# A minibinder against the oxidoreductase UcpA

UcpA is an oxidoreductase from a Porphyromonadaceae bacterium, and the chain used here may be one domain of it. The site combines a stretch of β-strand with neighboring helices and loops, offering backbone groups, hydrophobic side chains and several charges.

Target sequence: MVNNAGFGDFGHFSDTEWERHEQMIDLNMKTLSYFCYLFVQDWIPRKSGKILNIASTAAFQPGPGMSVYFASKAYVASFSQAIAYEFQKYGITVTALCPGPVRTNFGIAARMQHPNGFLKDMKTPLPGEVVAFGYRAMMKGKTLVIQGGLNKFVANLVRFIPRKWLITFSAKVISW

Starting binder, 78 residues: SDDDDEEVKKFVKEVIKAMRKLSKEDGLKFSAVFHPLVGFIFVFPDDKDNYKSDKEKVKEIAEKFDFEFYDDDDDFFN

In silico complex, binder last:
């Protein structure tokens, strides 16, 4: 009852404590949405404001072994695009930047050994090029951008992949 | 997990520093929040007059919901 149980976030949905699932849902969906809601109340009358979310390519496919996390990132991507459209008439921009998980291979192994490691997009150093790309995209009013040609190619390709293959591949990358 | 904490701090510092450099060139100020489960959210007010009121709101929300708060004036990351 030990450190191996602490990686429940990298296991079957049923093996992770509900409180961990609930925390992910509360923070990534409920709190993030509430945060946006509070700011746009002030910003709509002012006709200005910009939000940049550093998100993840996890938004584009199911993630066996991180089911709630991947679903929450899909929520963020869909939500961000919807509110970006609604608020553009007020001069407000919302941009989601999706850096890919392929920035470092050894980070996957580290996440398997540490409770917070499954959030590799947030713990792995974000290069200055990725930040600059996201900032410039936000300044241009883009709503959803994927950094990196390979990541962009893969994210667009998933619509043409049989879902069995997509899910199986995602499972292998996560569980490795 | 001590290694993860140090890596997270390093990651946060690099991101904030990079953002400061970019936004400063455009004369923009920002506030940011970070949580390991969420990632970063950057908030850019339209001008300096709105920066302080928006910053205080970001800070209140971060404290209420256990997010880490950062801004361009944070000496910790210079």
């Amino acid at each position: 009852m030990v450190n191996n149980a602490g990686f429940g976030d990298f296991g079957h949905f049923s093996d992770t404590e509900w409180e961990r699932h609930e925390q992910m849902i509360d923070l990534n969906m409920k709190t993030l949405s509430y945060f946006c809601y509070l700011f746009v109340q002030d910003w709509i009358p002012r006709k200005s404001g910009k939000i940049l979310n550093i998100a993840s390519t996890a938004a584009f496919q199911p993630g066996p072994g991180m089911s709630v996390y991947f679903a929450s990132k899909a929520y963020v991507a869909s939500f961000s695009q919807a509110i970006a459209y609604e608020f553009q008439k007020y001069g407000i921009t919302v941009t989601a930047l999706c850096p890919g998980p392929v920035r470092t291979n050894f980070g996957i192994a580290a996440r398997m050994q540490h409770p917070n490691g499954f959030l590799k997009d947030m713990k792995t150093p974000l290069p200055g090029e990725v930040v600059a790309f996201g900032y410039r995209a936000m300044m241009k009013g883009k709503t959803l951008v994927i950094q990196g040609g390979l990541n962009k190619f893969v994210a667009n390709l998933v619509r043409f992949i049989p879902r069995k293959w997509l899910i199986t591949f995602s499972a292998k990358v996560i569980s490795w | 997990s001590d290694d993860d904490d140090e890596e997270v701090k390093k990651f946060v510092k690099e991101v904030i520093k990079a953002m400061r450099k970019l936004s400063k060139e455009d004369g923009l100020k920002f506030s940011a929040v970070f949580h390991p489960l969420v990632g970063f959210i950057f908030v850019f007010p339209d001008d300096k007059d709105n920066y302080k009121s928006d910053k205080e709101k970001v800070k209140e929300i971060a404290e209420k919901f256990d997010f880490e708060f950062y801004d361009d004036d944070d000496d910790f990351f210079n």

All structures here are predicted, and each reported effect rests on a computed assessment of the interface rather than a measurement.

The binder's second strand pairs with the target's strand from Lys50 to Ile54. Its first helix lies against target Val131 and Tyr135, and its second against target Phe35, Phe39 and Arg46. Each variant is compared with the template, the best design so far. Mutations are always in the binder.

## The central loop and its neighbors

The first variant changes Val15 to Ala and Val38 to Ala, and predicted affinity decreases. Residue 15 now only grazes target Val131. Residue 38 still meets target Leu27 but loses its packing on Asn28 and its backbone hydrogen bond to Lys73. The binder shifts, and its Leu37 loses a backbone hydrogen bond to target Asn28. Trimming both valines probably loosens the fit, and the template stays.

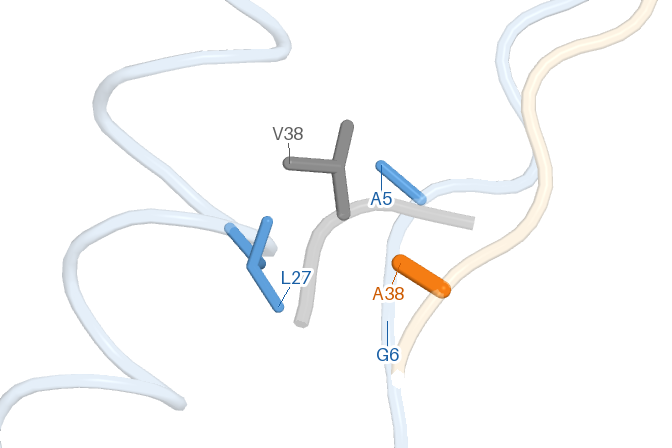
Val38 to Ala near target Ala5, Gly6 and Leu27, with the old binder overlaid on the new pose, the old side chain gray, the new one orange and target residues blue. These views use one predicted model apiece and draw its polar contacts as dashes; the discussion ignores those that don't recur across predictions.

Asp4 to Thr, Phe34 to Leu and Asp54 to Trp together are predicted to weaken binding greatly. Only residue 54 has steady target contacts. As aspartate it sits near the like charge of target Asp42, but hydrogen-bonds to Trp43 and forms a salt bridge with Arg46. Tryptophan trades these bonds for packing on target Phe39, Asp42 and Trp43, and the binder moves. The polar bonds may be worth more than the added bulk.

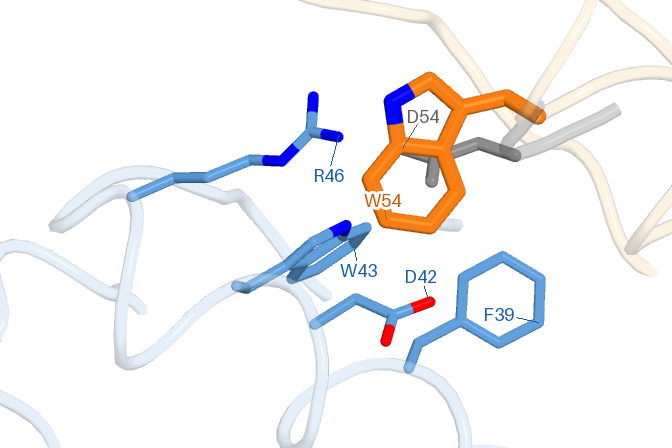
Asp54 to Trp, with target Phe39, Asp42, Trp43 and Arg46.

Pairing Val38 to Ala with Asn50 to Asp leaves predicted affinity about the same. Ala38 again loses packing on target Asn28, though this time its backbone bond to Lys73 survives. Asp50 adds a salt bridge to target Arg46, which the neutral amide only rested against. A gain may be offsetting a loss, and neither mutation is kept.

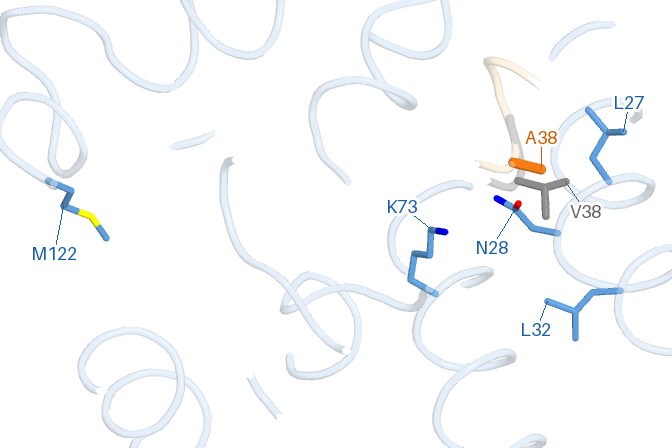
Val38 to Ala, with target Leu27, Asn28, Leu32 and Lys73.

With Asp4 to Ser, Leu37 to Asn and Val38 to Gln, the binder is less likely to bind, by the model. Residue 4 has no steady contact in either form. Leu37 had nestled against target Gln23, Met24 and Leu27, and Val38 against Leu27 and Asn28, but their replacements only brush the surface. The binder shifts and loses its backbone pairing with target Leu52. Amides appear poorly suited to this largely hydrophobic patch.

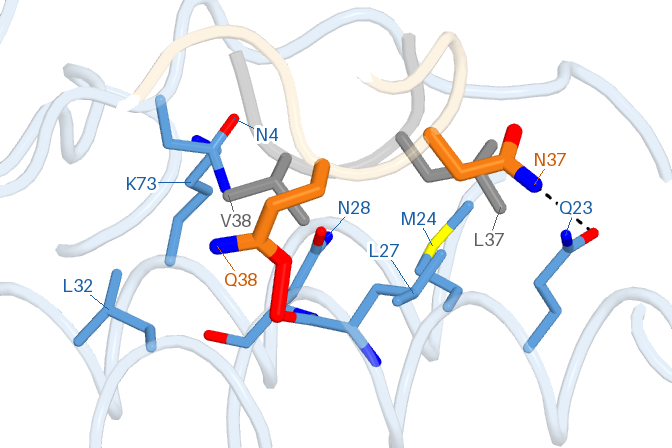
Leu37 to Asn and Val38 to Gln, with target Gln23, Met24, Leu27, Asn28 and Lys73.

## The second helix and the paired strand

Predicted affinity increases with Asn50 to Asp, Ser53 to Lys and Val58 to Ala. Asp50 again bridges to target Arg46, Lys53 gives up serine's faint contact with that arginine, and Ala58 largely withdraws from target Phe39. Elsewhere, binder Asp4 gains a salt bridge to target Arg111. The new charge pairs are a plausible explanation, although no mutation is tested alone. This variant becomes the template.

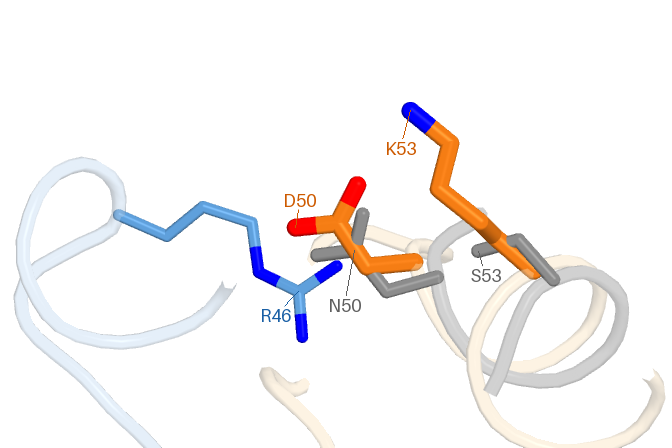
Asn50 to Asp and Ser53 to Lys, with target Arg46.

Ile41 to Gln and Pro45 to Asp are predicted to strengthen binding. Isoleucine lay against target Leu32 and Phe35; glutamine keeps the Phe35 contact and hydrogen-bonds to Asn53. Asp45 forms a salt bridge with target Arg46, where proline had no steady contact. The binder's first helix also gains contacts with target Gly128 and Met139. Both new side chains find polar partners, so either may contribute. Both are carried into the new template.

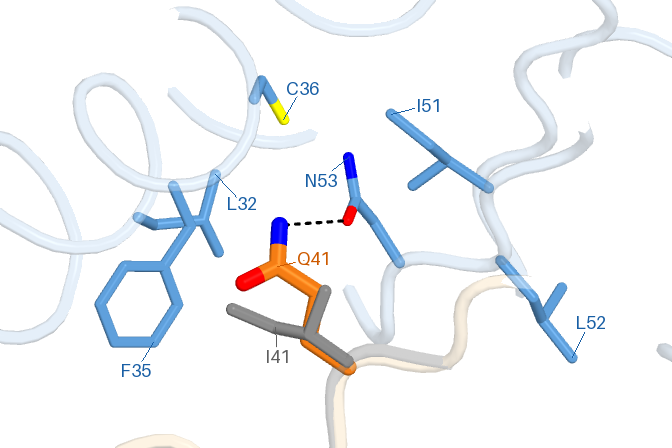
Ile41 to Gln, with target Leu32, Phe35, Leu52 and Asn53.

The next variant combines Phe11 to Ala, Val38 to Ala and Gln41 to Ile, and predicted affinity decreases. Phe11 had covered target Asn105, Phe106 and Pro127, whereas alanine meets only Pro125. Ala38 retains just its contact with target Leu27, and Ile41 regains Leu32 at the expense of the bond to Asn53. Any of these losses could be responsible.

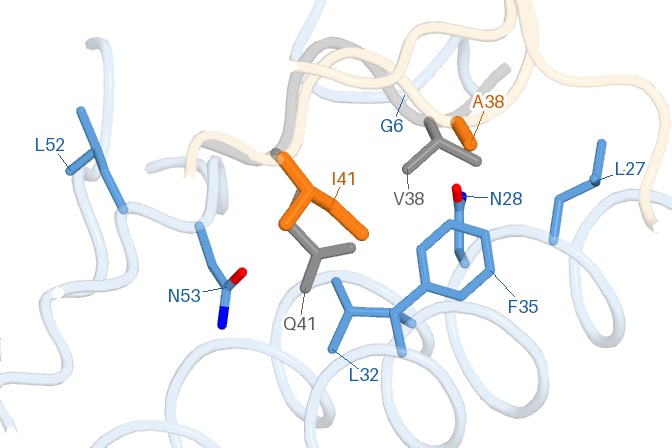
Gln41 to Ile and Val38 to Ala, with target Leu27, Asn28, Leu32, Phe35 and Asn53.

Leu22 to Ile with Gln41 to His makes the binder far less likely to bind, by the model. Ile22 adds target Val131 to leucine's contacts with Ala132 and Tyr135, but lacks the backbone hydrogen bond to Tyr135. His41 sits against target Leu32 and Phe35 without bonding to Asn53. Glutamine's flexible amide may reach that partner more easily than a ring does, and β-branched isoleucine may suit the helix less well.

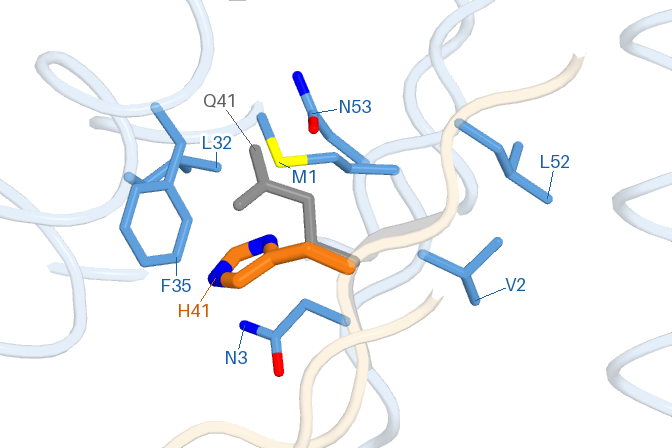
Gln41 to His, with target Leu32, Phe35, Leu52 and Asn53.

## The first helix and the strand's hydrophobic face

Predicted affinity decreases sharply with Phe11 to Tyr, Phe42 to Trp and Asp50 to Asn. Tyr11 keeps only target Pro127, and Asn50 cannot form the salt bridge to Arg46. Phe42 had paired with the backbone of target Leu52 and packed against Leu52 and Val131. Trp42 pairs with target Val2 instead, and the binder is displaced, suggesting that the larger ring does not fit the original space.

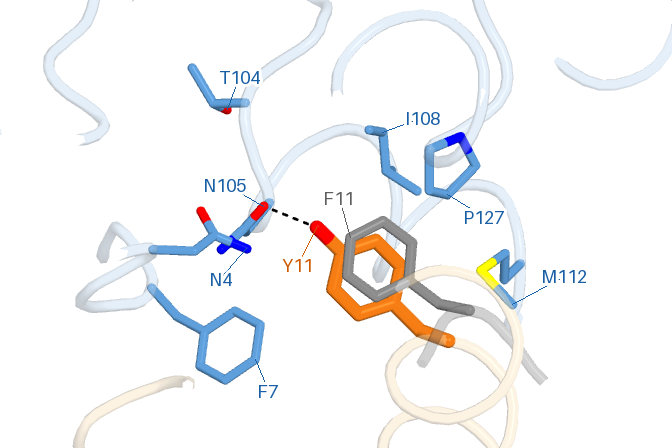
Phe11 to Tyr, with target Phe7, Thr104, Asn105 and Pro127.

Glu14 to Arg, Pro36 to Glu and Phe42 to Leu are also predicted to weaken binding greatly. Residue 14 remains marginal and residue 36 has no steady target contact. Leu42 loses the backbone pairing with target Leu52 and the packing on Leu52 and Val131, merely skimming Lys50. Phenylalanine's shape may help seat the strand, although removing the loop proline could matter too.

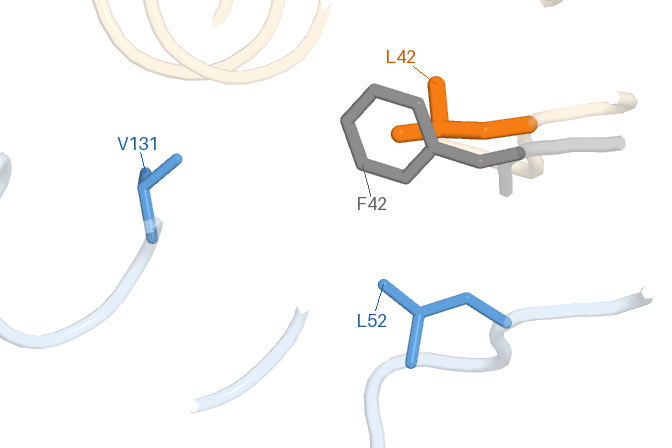
Phe42 to Leu, with target Leu52 and Val131.

A variant carrying Leu37 to Ile and Phe44 to Trp is much less likely to bind, by the model. Ile37 holds target Phe7 and Leu27 but lets go of Gln23 and Met24. Trp44 stays on target Tyr135 and Met138 but loses its packing and backbone pairing with Lys50, and the binder shifts. Both replacements are hydrophobic, so shape is the likelier problem.

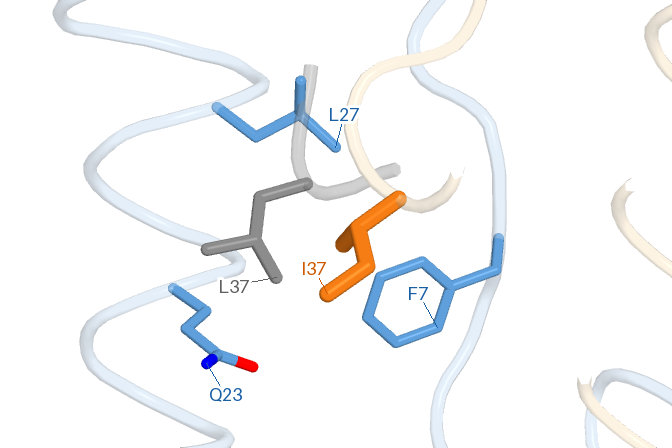
Leu37 to Ile near target Phe7, Gln23 and Leu27, with the old binder overlaid on the new pose.

## Charged and aromatic contacts across the interface

Glu14 to Asp, Met19 to Glu and Lys57 to Glu bring a large decrease in predicted affinity. Asp14 settles against target Pro127, while Glu19 keeps Val131 but loses methionine's contact with Tyr135. Lys57 had formed a salt bridge with target Asp42 and a hydrogen bond to the backbone of target Leu38. Glutamate loses both and puts a negative charge beside Asp42, which is probably repulsive.

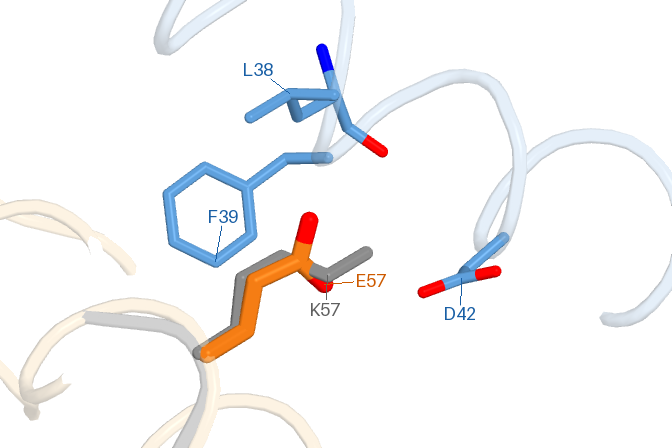
Lys57 to Glu, with target Leu38, Phe39 and Asp42.

Combining Val38 to Ser, Phe44 to Asp and Asp50 to Gln is predicted to weaken binding severely. Ser38 loses target Asn28 and Lys73, and Gln50 touches Arg46 without a salt bridge. Asp44 makes no steady contact where phenylalanine engaged target Lys50, Tyr135 and Met138, and the binder moves. A small carboxylate is presumably a poor substitute for a ring among these side chains.

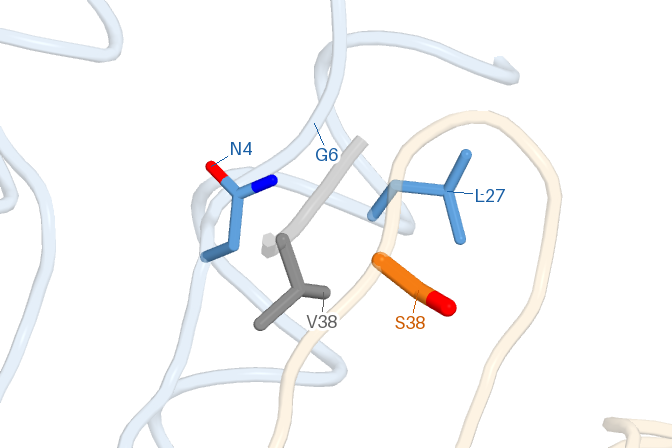
Val38 to Ser near target Asn4, Gly6 and Leu27, with the old binder overlaid on the new pose.

With Phe11 to Leu, Asp45 to Gly and Phe67 to Leu, predicted affinity decreases steeply. Leu11 retains target Pro127 but not Asn105 or Phe106, and Leu67 retains target Leu27 but not Thr31 or Phe35. Gly45 removes a salt bridge to target Arg46. The leucines seem too small to span the surfaces that the rings covered, though the lost charge may share the blame.

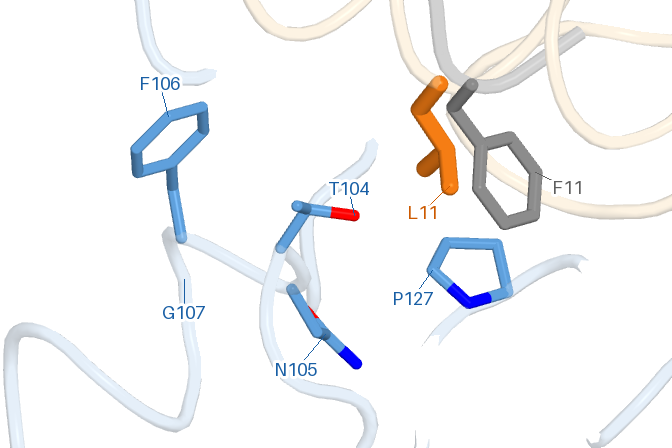
Phe11 to Leu, with target Thr104, Asn105, Phe106 and Pro127.

Asp45 to Glu with Phe65 to Leu is less likely to bind, by the model. Glu45 preserves the salt bridge to target Arg46 and adds packing and a hydrogen bond with Trp43. Leu65 keeps target Thr31 and Phe35 but loses Tyr34, and binder Gln41 slips off target Phe35. With gains beside losses, the contacts give no clear explanation.

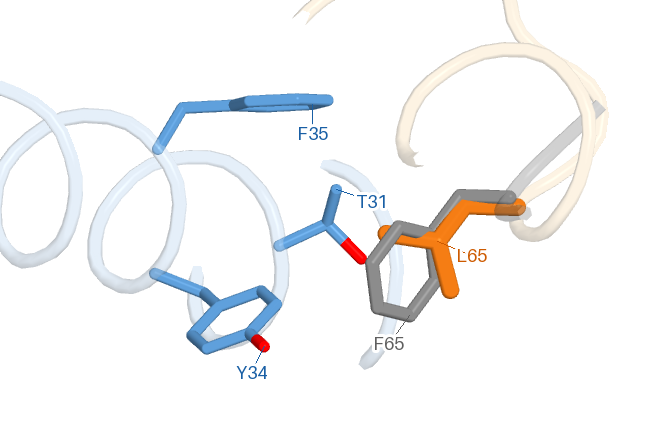
Phe65 to Leu, with target Thr31, Tyr34 and Phe35.

Phe40 to Trp, Ala58 to Leu and Lys64 to Glu are predicted to weaken binding. Trp40 turns a faint contact with target Ile54 into packing and backbone pairing, and Leu58 reaches target Phe35 and Phe39. Glu64 loses only a glancing contact with target Tyr34, while binder Leu37 exchanges target Met24 for Arg20. The mostly richer contacts do not account for the result.

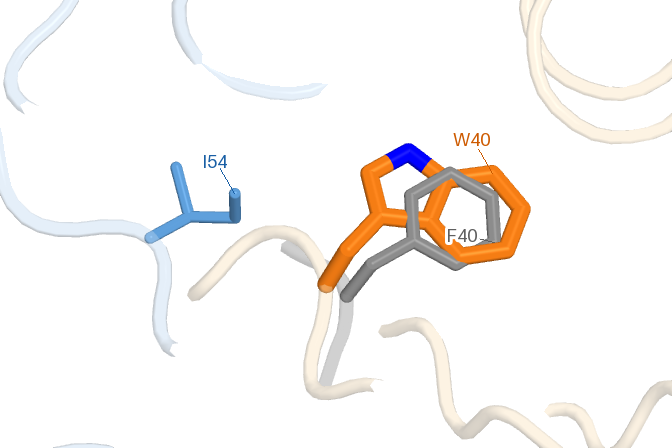
Phe40 to Trp, with target Ile54.

Predicted affinity is essentially unchanged by Asp26 to Ser with Phe65 to Gly. Ser26 maintains the hydrogen bond to target Tyr135 but no longer packs against Tyr135 or Met139. Gly65 abandons target Thr31, Tyr34 and Phe35, while binder Val43 picks up Phe35. The ring at position 65 thus appears dispensable, at least in this combination. The template stays.

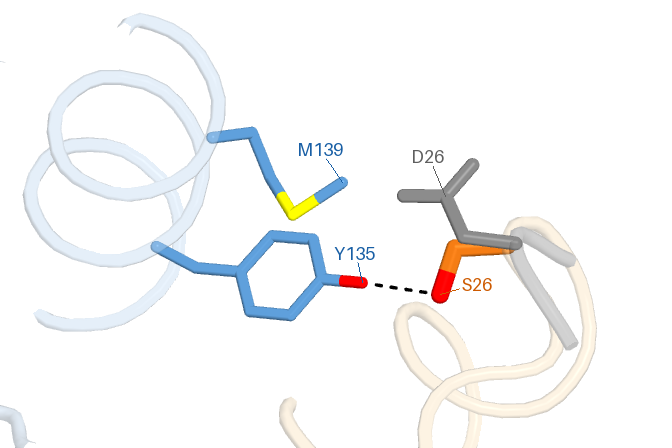
Asp26 to Ser, with target Tyr135 and Met139.

Asp26 to Gly, Pro36 to Glu and Phe44 to Tyr make the binder far less likely to bind, by the model. Gly26 loses the hydrogen bond to target Tyr135, as does the backbone of binder Leu22. Glu36 just grazes target Phe106, and Tyr44 keeps all of phenylalanine's contacts while adding target Leu52. Since serine is tolerated at position 26, its hydrogen bond may matter, but the lost proline or added hydroxyl could also contribute.

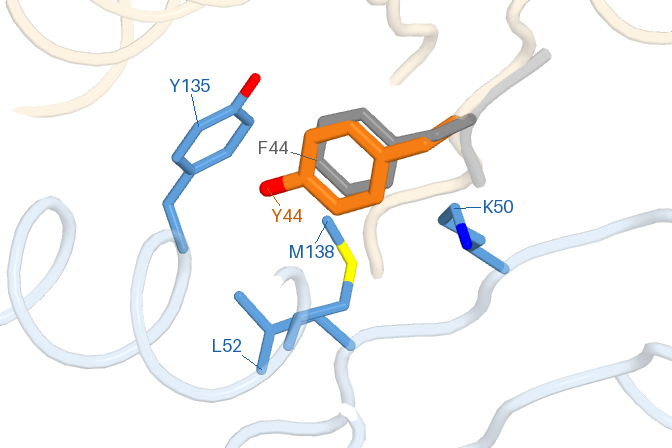
Phe44 to Tyr, with target Lys50, Leu52, Tyr135 and Met138.

## The interface as a whole

The best design carries Ile41 to Gln, Pro45 to Asp, Asn50 to Asp, Ser53 to Lys and Val58 to Ala. Its interface is modelled with confidence, and its predicted affinity is far above that of the starting binder.

Final sequence: SDDDDEEVKKFVKEVIKAMRKLSKEDGLKFSAVFHPLVGFQFVFDDDKDDYKKDKEKAKEIAEKFDFEFYDDDDDFFN

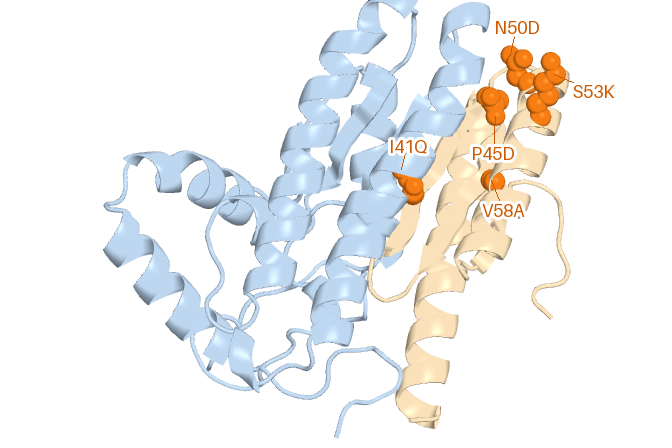
The final complex, with the target pale blue, the binder pale orange and side chains that differ from the start as orange spheres.

Because mutations come in groups, the preference at any one position is an inference. The predictions favor a binder strand paired with target Lys50 and Leu52, with phenylalanines at binder positions 42 and 44 and a glutamine at 41 to reach target Asn53. They favor Leu37 and Val38 on the patch around target Leu27, flanked by Phe67. On the binder's first helix, they favor Phe11 over target Phe106 and Pro127, nonpolar Val15, Met19 and Leu22 along the target's Val131 and Tyr135 face, and a hydrogen-bonding side chain at 26.

Among charges, the predictions favor aspartates at binder positions 45, 50 and 54 around target Arg46, and Lys57 opposite target Asp42. They disfavor variants that put an acid at binder position 44 or 57, polar side chains at 37 and 38, glutamate in place of Pro36, or tryptophan in the paired strand or at 54.